Mutational trials of a minibinder against a transposase

The target was the transposase IS204/IS1001/IS1096/IS1165 DDE domain-containing protein.

Target sequence: MTDIAHQLAISTSTVIRNHFLKYDRSVRCRVKIITMDMFSPYYDLAKQIFPSAKIVLDRFHIVQHLSCAMSRVRVQIMNQFERKSHEYKAIKHYWKLIQQDSRKLSDKRFYRPTFRMHLTNKEILDKHLSYSEDLKHYYNLYQLLLFHFQNKEPDKFFGSMENNLI

Starting binder: MEEEEEEEEDVKKFKKIVKKAKKIYKESEKIREELLEEAKNSSGEEREYLLEAVEELEQNQWQLRLSFLILFLRFLLRRLRRRRR

Folding the sequences together gives this model.
């Protein structure tokens, strides 16, 4: 019922404004949380209509936050290798693999000039994880947190954070 | 030596915060279950009110998980930078 941000995402700003401005400001101030897509054109409108509301990103954007954080980890670890090294070039060239849900990695085998071998995406990822124990640790943690968050397993989600702080 | 002590202390402080979040989440889940049970035994407007409260509580639970995920990732990135040469 209070997923007003979803309603805002499917309506024009005029229809949204007219619908909600029927209510006094004091009534609209009772709305405390609005969930919306980060790219919604209605962020400013939602703040105008519901001045007391906290805007919260929807579930679609949690994957983007995780991918962004994992990308920053990848870059930091990649830069520990010399720019001309095989490891640097491989991690840079196949940068998307580390940021994907592991369950969605393609199993198609192709020739990979960087490795001079026929490899699947999973095999390339395994090679990246073998280059750095830190990369392997953060990748596994990223996949674990993503899994428990998506499956609504809060005990395991928070437990993973508590137990993997090294 | 001094940096190692700071990192260990930072880890201890963050673990305490995560433990508190875990407790808060567990208590909110008990409340959610109580609201659902009460809604099961209610009807009409009262039932709708209770189910609306459950939905809002579930959104707060989701936000708590998201907030701590972001905070945790920022904490790990900061530690990774410190361990770099």

All structures and outcomes here are computational: a prediction, not an assay, decided each verdict.

Trial 1. The binder with K15N+Y25R+R81D was predicted to bind far less avidly than its parent, the starting design. Binder K15 had rested on target L165 and Y25 on target P154 and F158, while R81 only grazed target Q76. The variant could not be placed reliably. Losing the aromatic ring may have mattered, but no mutation was tested alone.

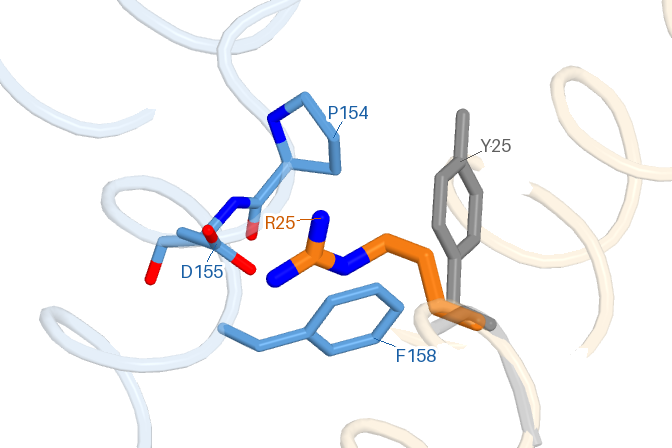
Y25R overlaid on the parent's pose near target P154, D155 and F158, with the old side chain gray, the new one orange and target residues blue. Each close-up shows one of several predicted models, with close polar atoms joined by dashes; only those that persist from model to model count as bonds in the text.

Trial 2. K19R+L69P+R83K was assessed, and the verdict was a large predicted loss. Binder K19 and R83 had formed salt bridges with target E162 and D134, and L69 had sat among target L66, L145 and F157. No dependable pose emerged. Proline, which disrupts helices, was the likeliest cause, although its effect was not isolated.

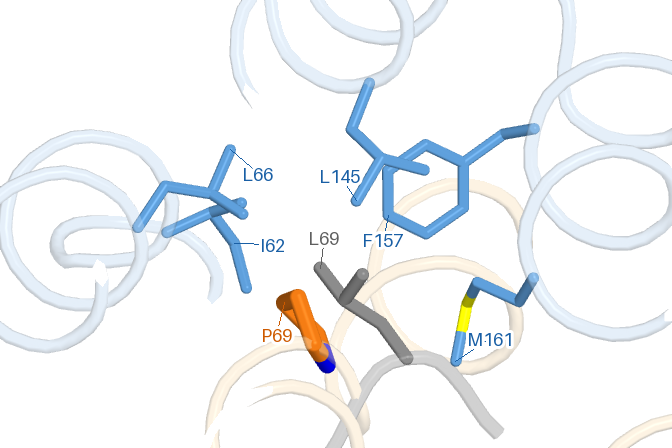
L69P with target I62, L66, L145, F157 and M161.

Trial 3. For M1N, the predicted outcome was a large loss of affinity. The binder's first residue had made no lasting target contact, yet the variant's pose was uncertain. The contacts did not explain this result.

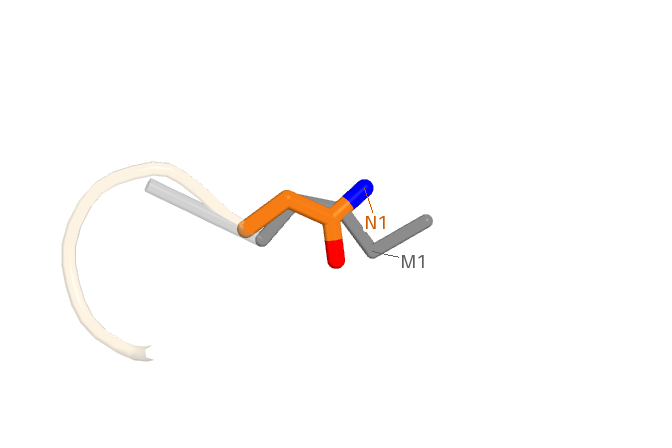
M1N overlaid on the parent's pose, with no target residue close enough to draw.

Trial 4. With K19S in place, the binder was expected to bind about as before. A hydrogen bond replaced the salt bridge to target E162, suggesting that this charge pair was dispensable. The starting design remained the parent.

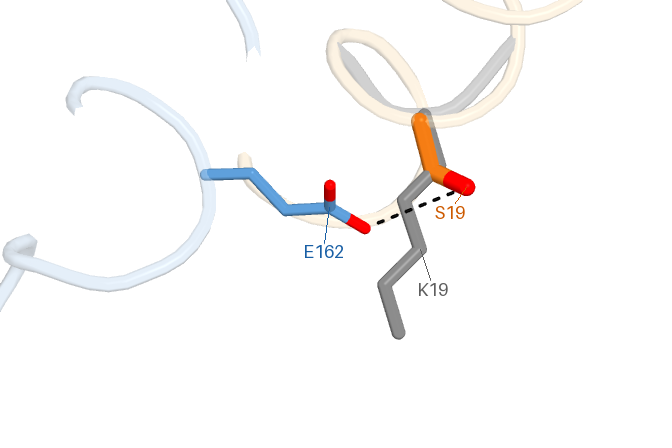
K19S beside target E162, with the parent overlaid on the new pose.

Trial 5. The L69M mutant was predicted to bind far more avidly and became the parent. In binder helix 2, methionine kept leucine's contacts with target L66, L145 and F157 and added Y142 and L146. Its longer, flexible chain probably filled this hydrophobic pocket better. Elsewhere, binder Q63 gained contact with target F39, and binder K19 lost its salt bridge.

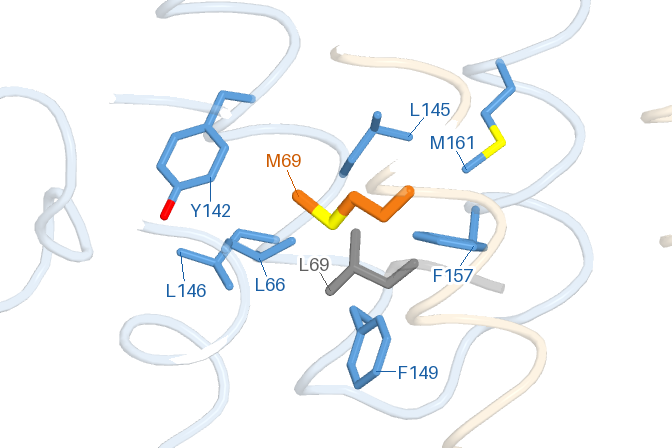
L69M with target L66, Y142, L145, L146, F149, F157 and M161.

Trial 6. The binder with A21L was expected to bind far less avidly than the parent. Alanine in binder helix 1 had lain against target F158, whereas leucine made no stable target contact, and binder V18 lost target F158 and M161. The larger side chain apparently did not fit.

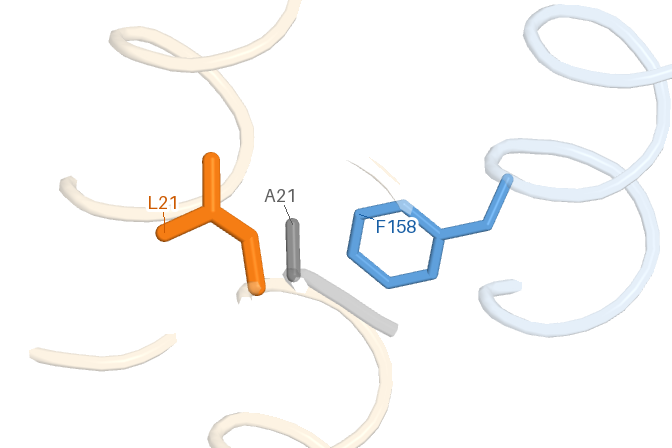
A21L beside target F158.

Trial 7. Assessment of K15R+Q63M+R81K returned a predicted gain, and all three mutations were carried forward. Binder R15 retained target L165 and also reached E162, hydrogen-bonding to its backbone. Binder M63 exchanged target F39 for M38, L57 and I62, a nonpolar patch suited to methionine. Binder K81 still touched target Q76 but lacked arginine's hydrogen bond. The gain could not be assigned to one mutation.

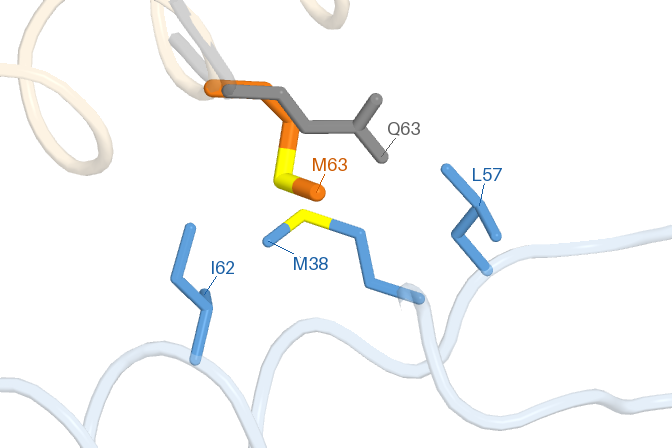
Q63M with target M38, L57 and I62, with the parent overlaid on the new pose.

Trial 8. For K81H, the computed outcome was a loss of affinity. Lysine, late in binder helix 2, had lain along target Q76, which histidine scarcely reached. A long, flexible side chain seemed better suited to that distance.

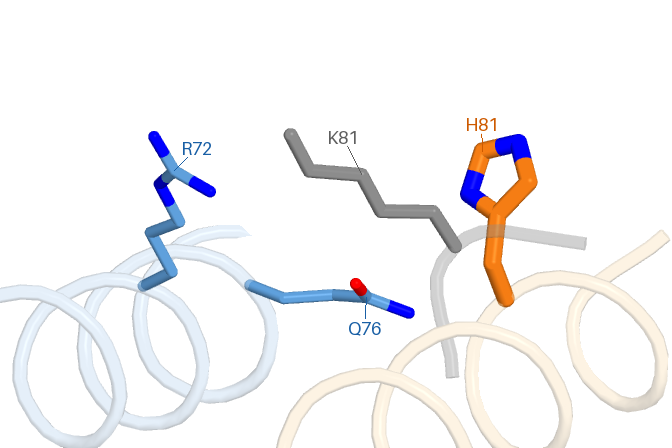
K81H near target R72 and Q76.

Trial 9. Once A21T was introduced, the binder was modelled to bind more loosely. Threonine kept the contact with target F158, but neighboring binder K22 lost its salt bridge to target E162. The added bulk, or threonine's lower helix propensity, may have disturbed helix 1.

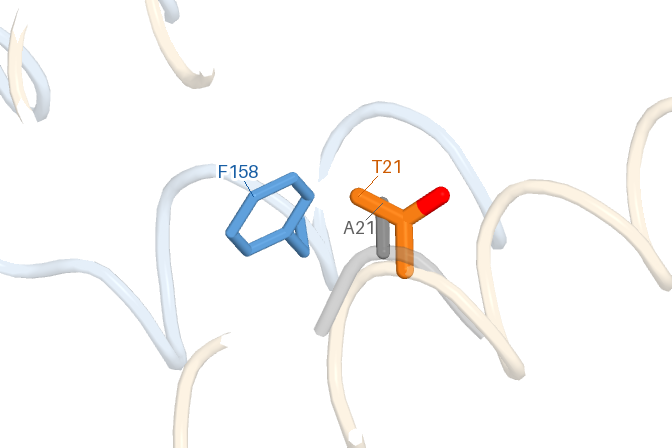
A21T beside target F158.

Trial 10. The L73E mutant was predicted to bind less avidly than the parent. Leucine in binder helix 2 had contacted target A69, M70 and Y142. Glutamate lost M70 and formed a hydrogen bond with target H65, which probably did not repay the cost of placing a charge in largely nonpolar surroundings.

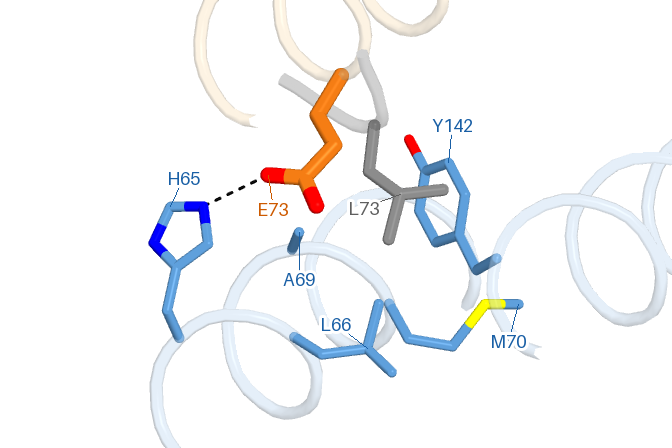
L73E with target H65, L66, A69, M70 and Y142.

Trial 11. The binder with A21F was expected to bind far less avidly than the parent. Phenylalanine only brushed target F158, and binder V18 again lost target F158 and M161. Together with the leucine and threonine variants, this suggested that position 21 had little room for anything larger than alanine.

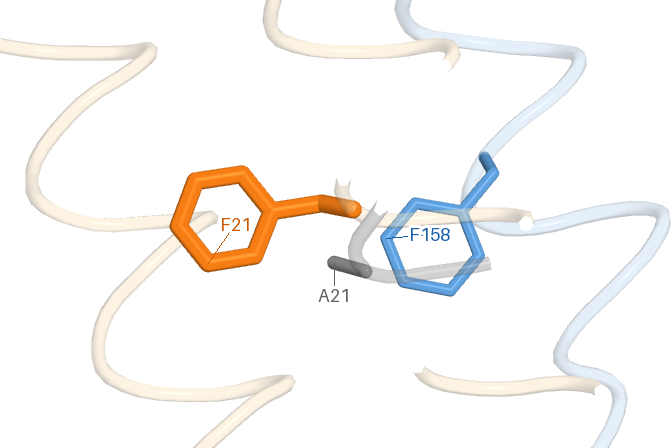
A21F beside target F158.

Trial 12. L80I was evaluated, and the verdict was a predicted loss. Near the end of binder helix 2, leucine had nestled against target Q76, I77, D134 and Y138. Isoleucine merely skimmed target Q76, I77, Q80 and Y138. Because the two side chains are isomers, the position of the branch probably mattered.

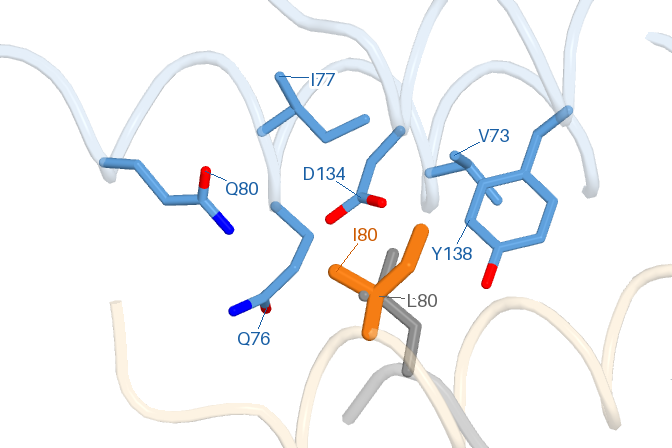
L80I with target V73, Q76, I77, Q80, D134 and Y138.

Trial 13. For L76T, the prediction was a loss of affinity. Threonine in binder helix 2 retained target Y138 and added V73, but binder R15 lost target L165, and binder K22 lost target D155 and its salt bridge to E162. A smaller, polar residue may have supported the interface less well despite its extra neighbor.

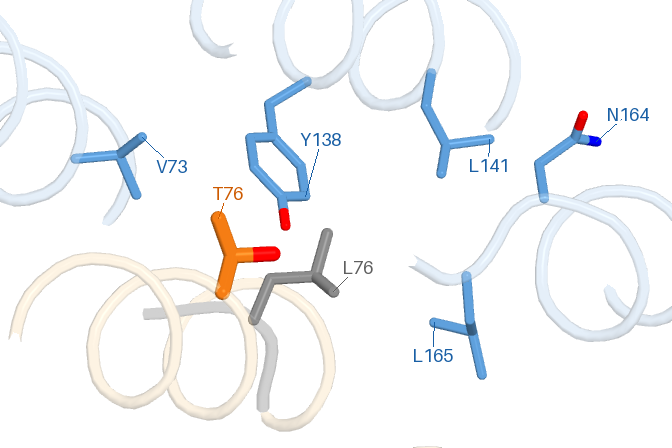
L76T with target V73, Y138, L141, N164 and L165.

Trial 14. With F72Y in place, the binder was predicted to bind more tightly, and it became the parent. Tyrosine kept target L145, M161, N164 and L165, gave up L141 and hydrogen-bonded to the N164 backbone. The pose also shifted, bringing binder F14 onto target L45 and binder I17 onto target P41 and L45. The added hydroxyl's bonding, the new helix 1 contacts or both could account for the gain.

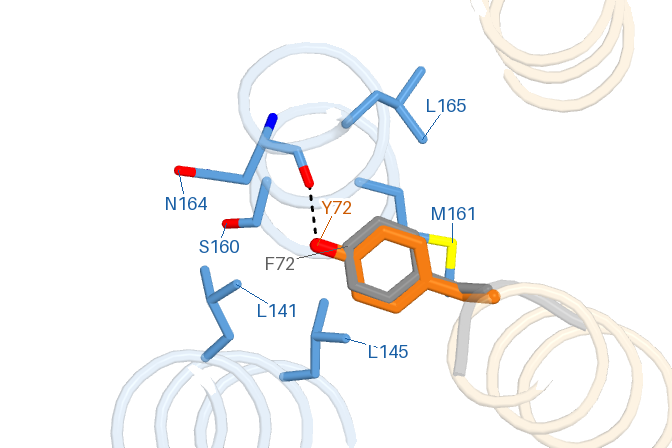
F72Y with target L141, L145, S160, M161, N164 and L165, with the parent overlaid on the new pose.

Trial 15. The E52I mutant was expected to bind less avidly than the parent. Glutamate in binder helix 2 had formed a salt bridge with target R28, whereas isoleucine found no steady partner. The pose moved, and binder F14 and I17 lost their newly gained contacts, suggesting that the charge pair had helped hold that orientation.

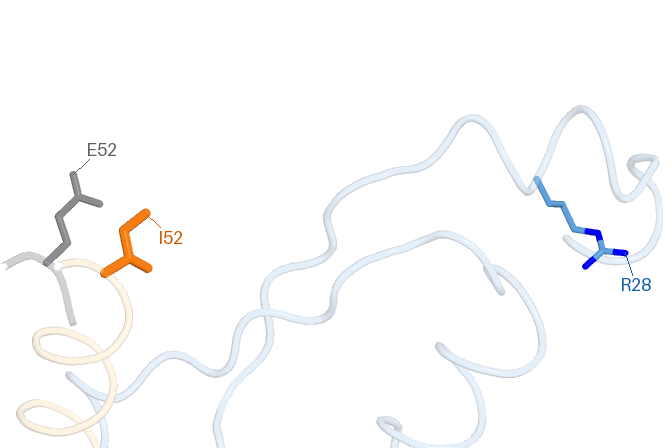
E52I near target R28.

Trial 16. The binder with R74E was predicted to bind about as avidly as the parent. Both side chains, in binder helix 2, lay against target F50, and glutamate added a salt bridge to target R72. The site appeared to tolerate either charge, and the parent was retained.

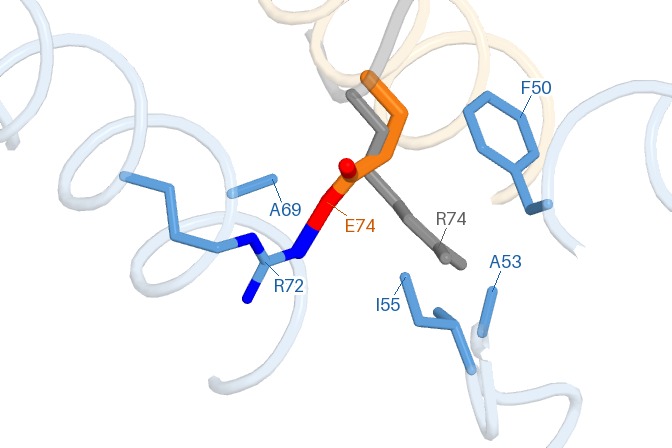
R74E with target F50, A53, I55, A69 and R72.

The best design carried K15R+Q63M+L69M+F72Y+R81K. Its interface was modelled with confidence, and it was predicted to bind far better than the starting design.

Final binder: MEEEEEEEEDVKKFRKIVKKAKKIYKESEKIREELLEEAKNSSGEEREYLLEAVEELEQNQWMLRLSFMILYLRFLLRRLKRRRR

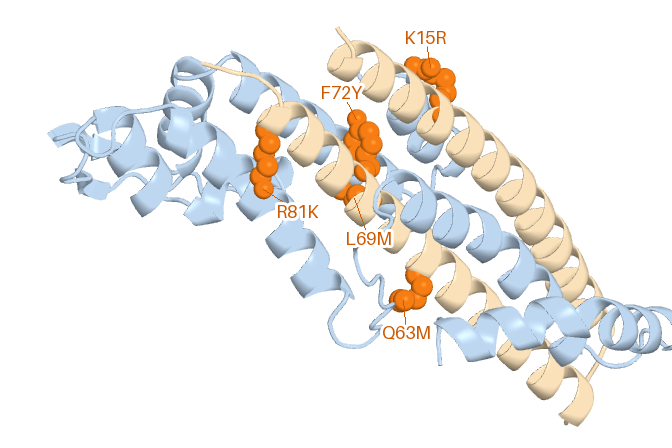
The final complex, with the target pale blue, the binder pale orange and side chains that differ from the start as orange spheres.

The predictions favored a hydrophobic face on binder helix 2. Its best-supported features were methionine at 69, reaching target Y142 and L146, and tyrosine at 72, combining aromatic packing with a hydrogen bond to the target N164 backbone. Leucine was preferred to the alternatives tried at binder positions 73, 76 and 80, lysine to histidine at 81, and glutamate to isoleucine at 52, opposite target R28. In binder helix 1, V18, K22 and Y25 covered target F158, and position 21 was best left as alanine. Binder R15 and M63 were supported only as part of a combined change.

The predictions disfavored bulk at binder position 21, a negative charge at 73, β-branched residues at 76 and 80, asparagine at 1 for unexplained reasons, and probably proline within helix 2. Salt bridges varied in value: the one at binder position 52 appeared worth keeping, whereas removing one at 19 or adding one at 74 made little predicted difference.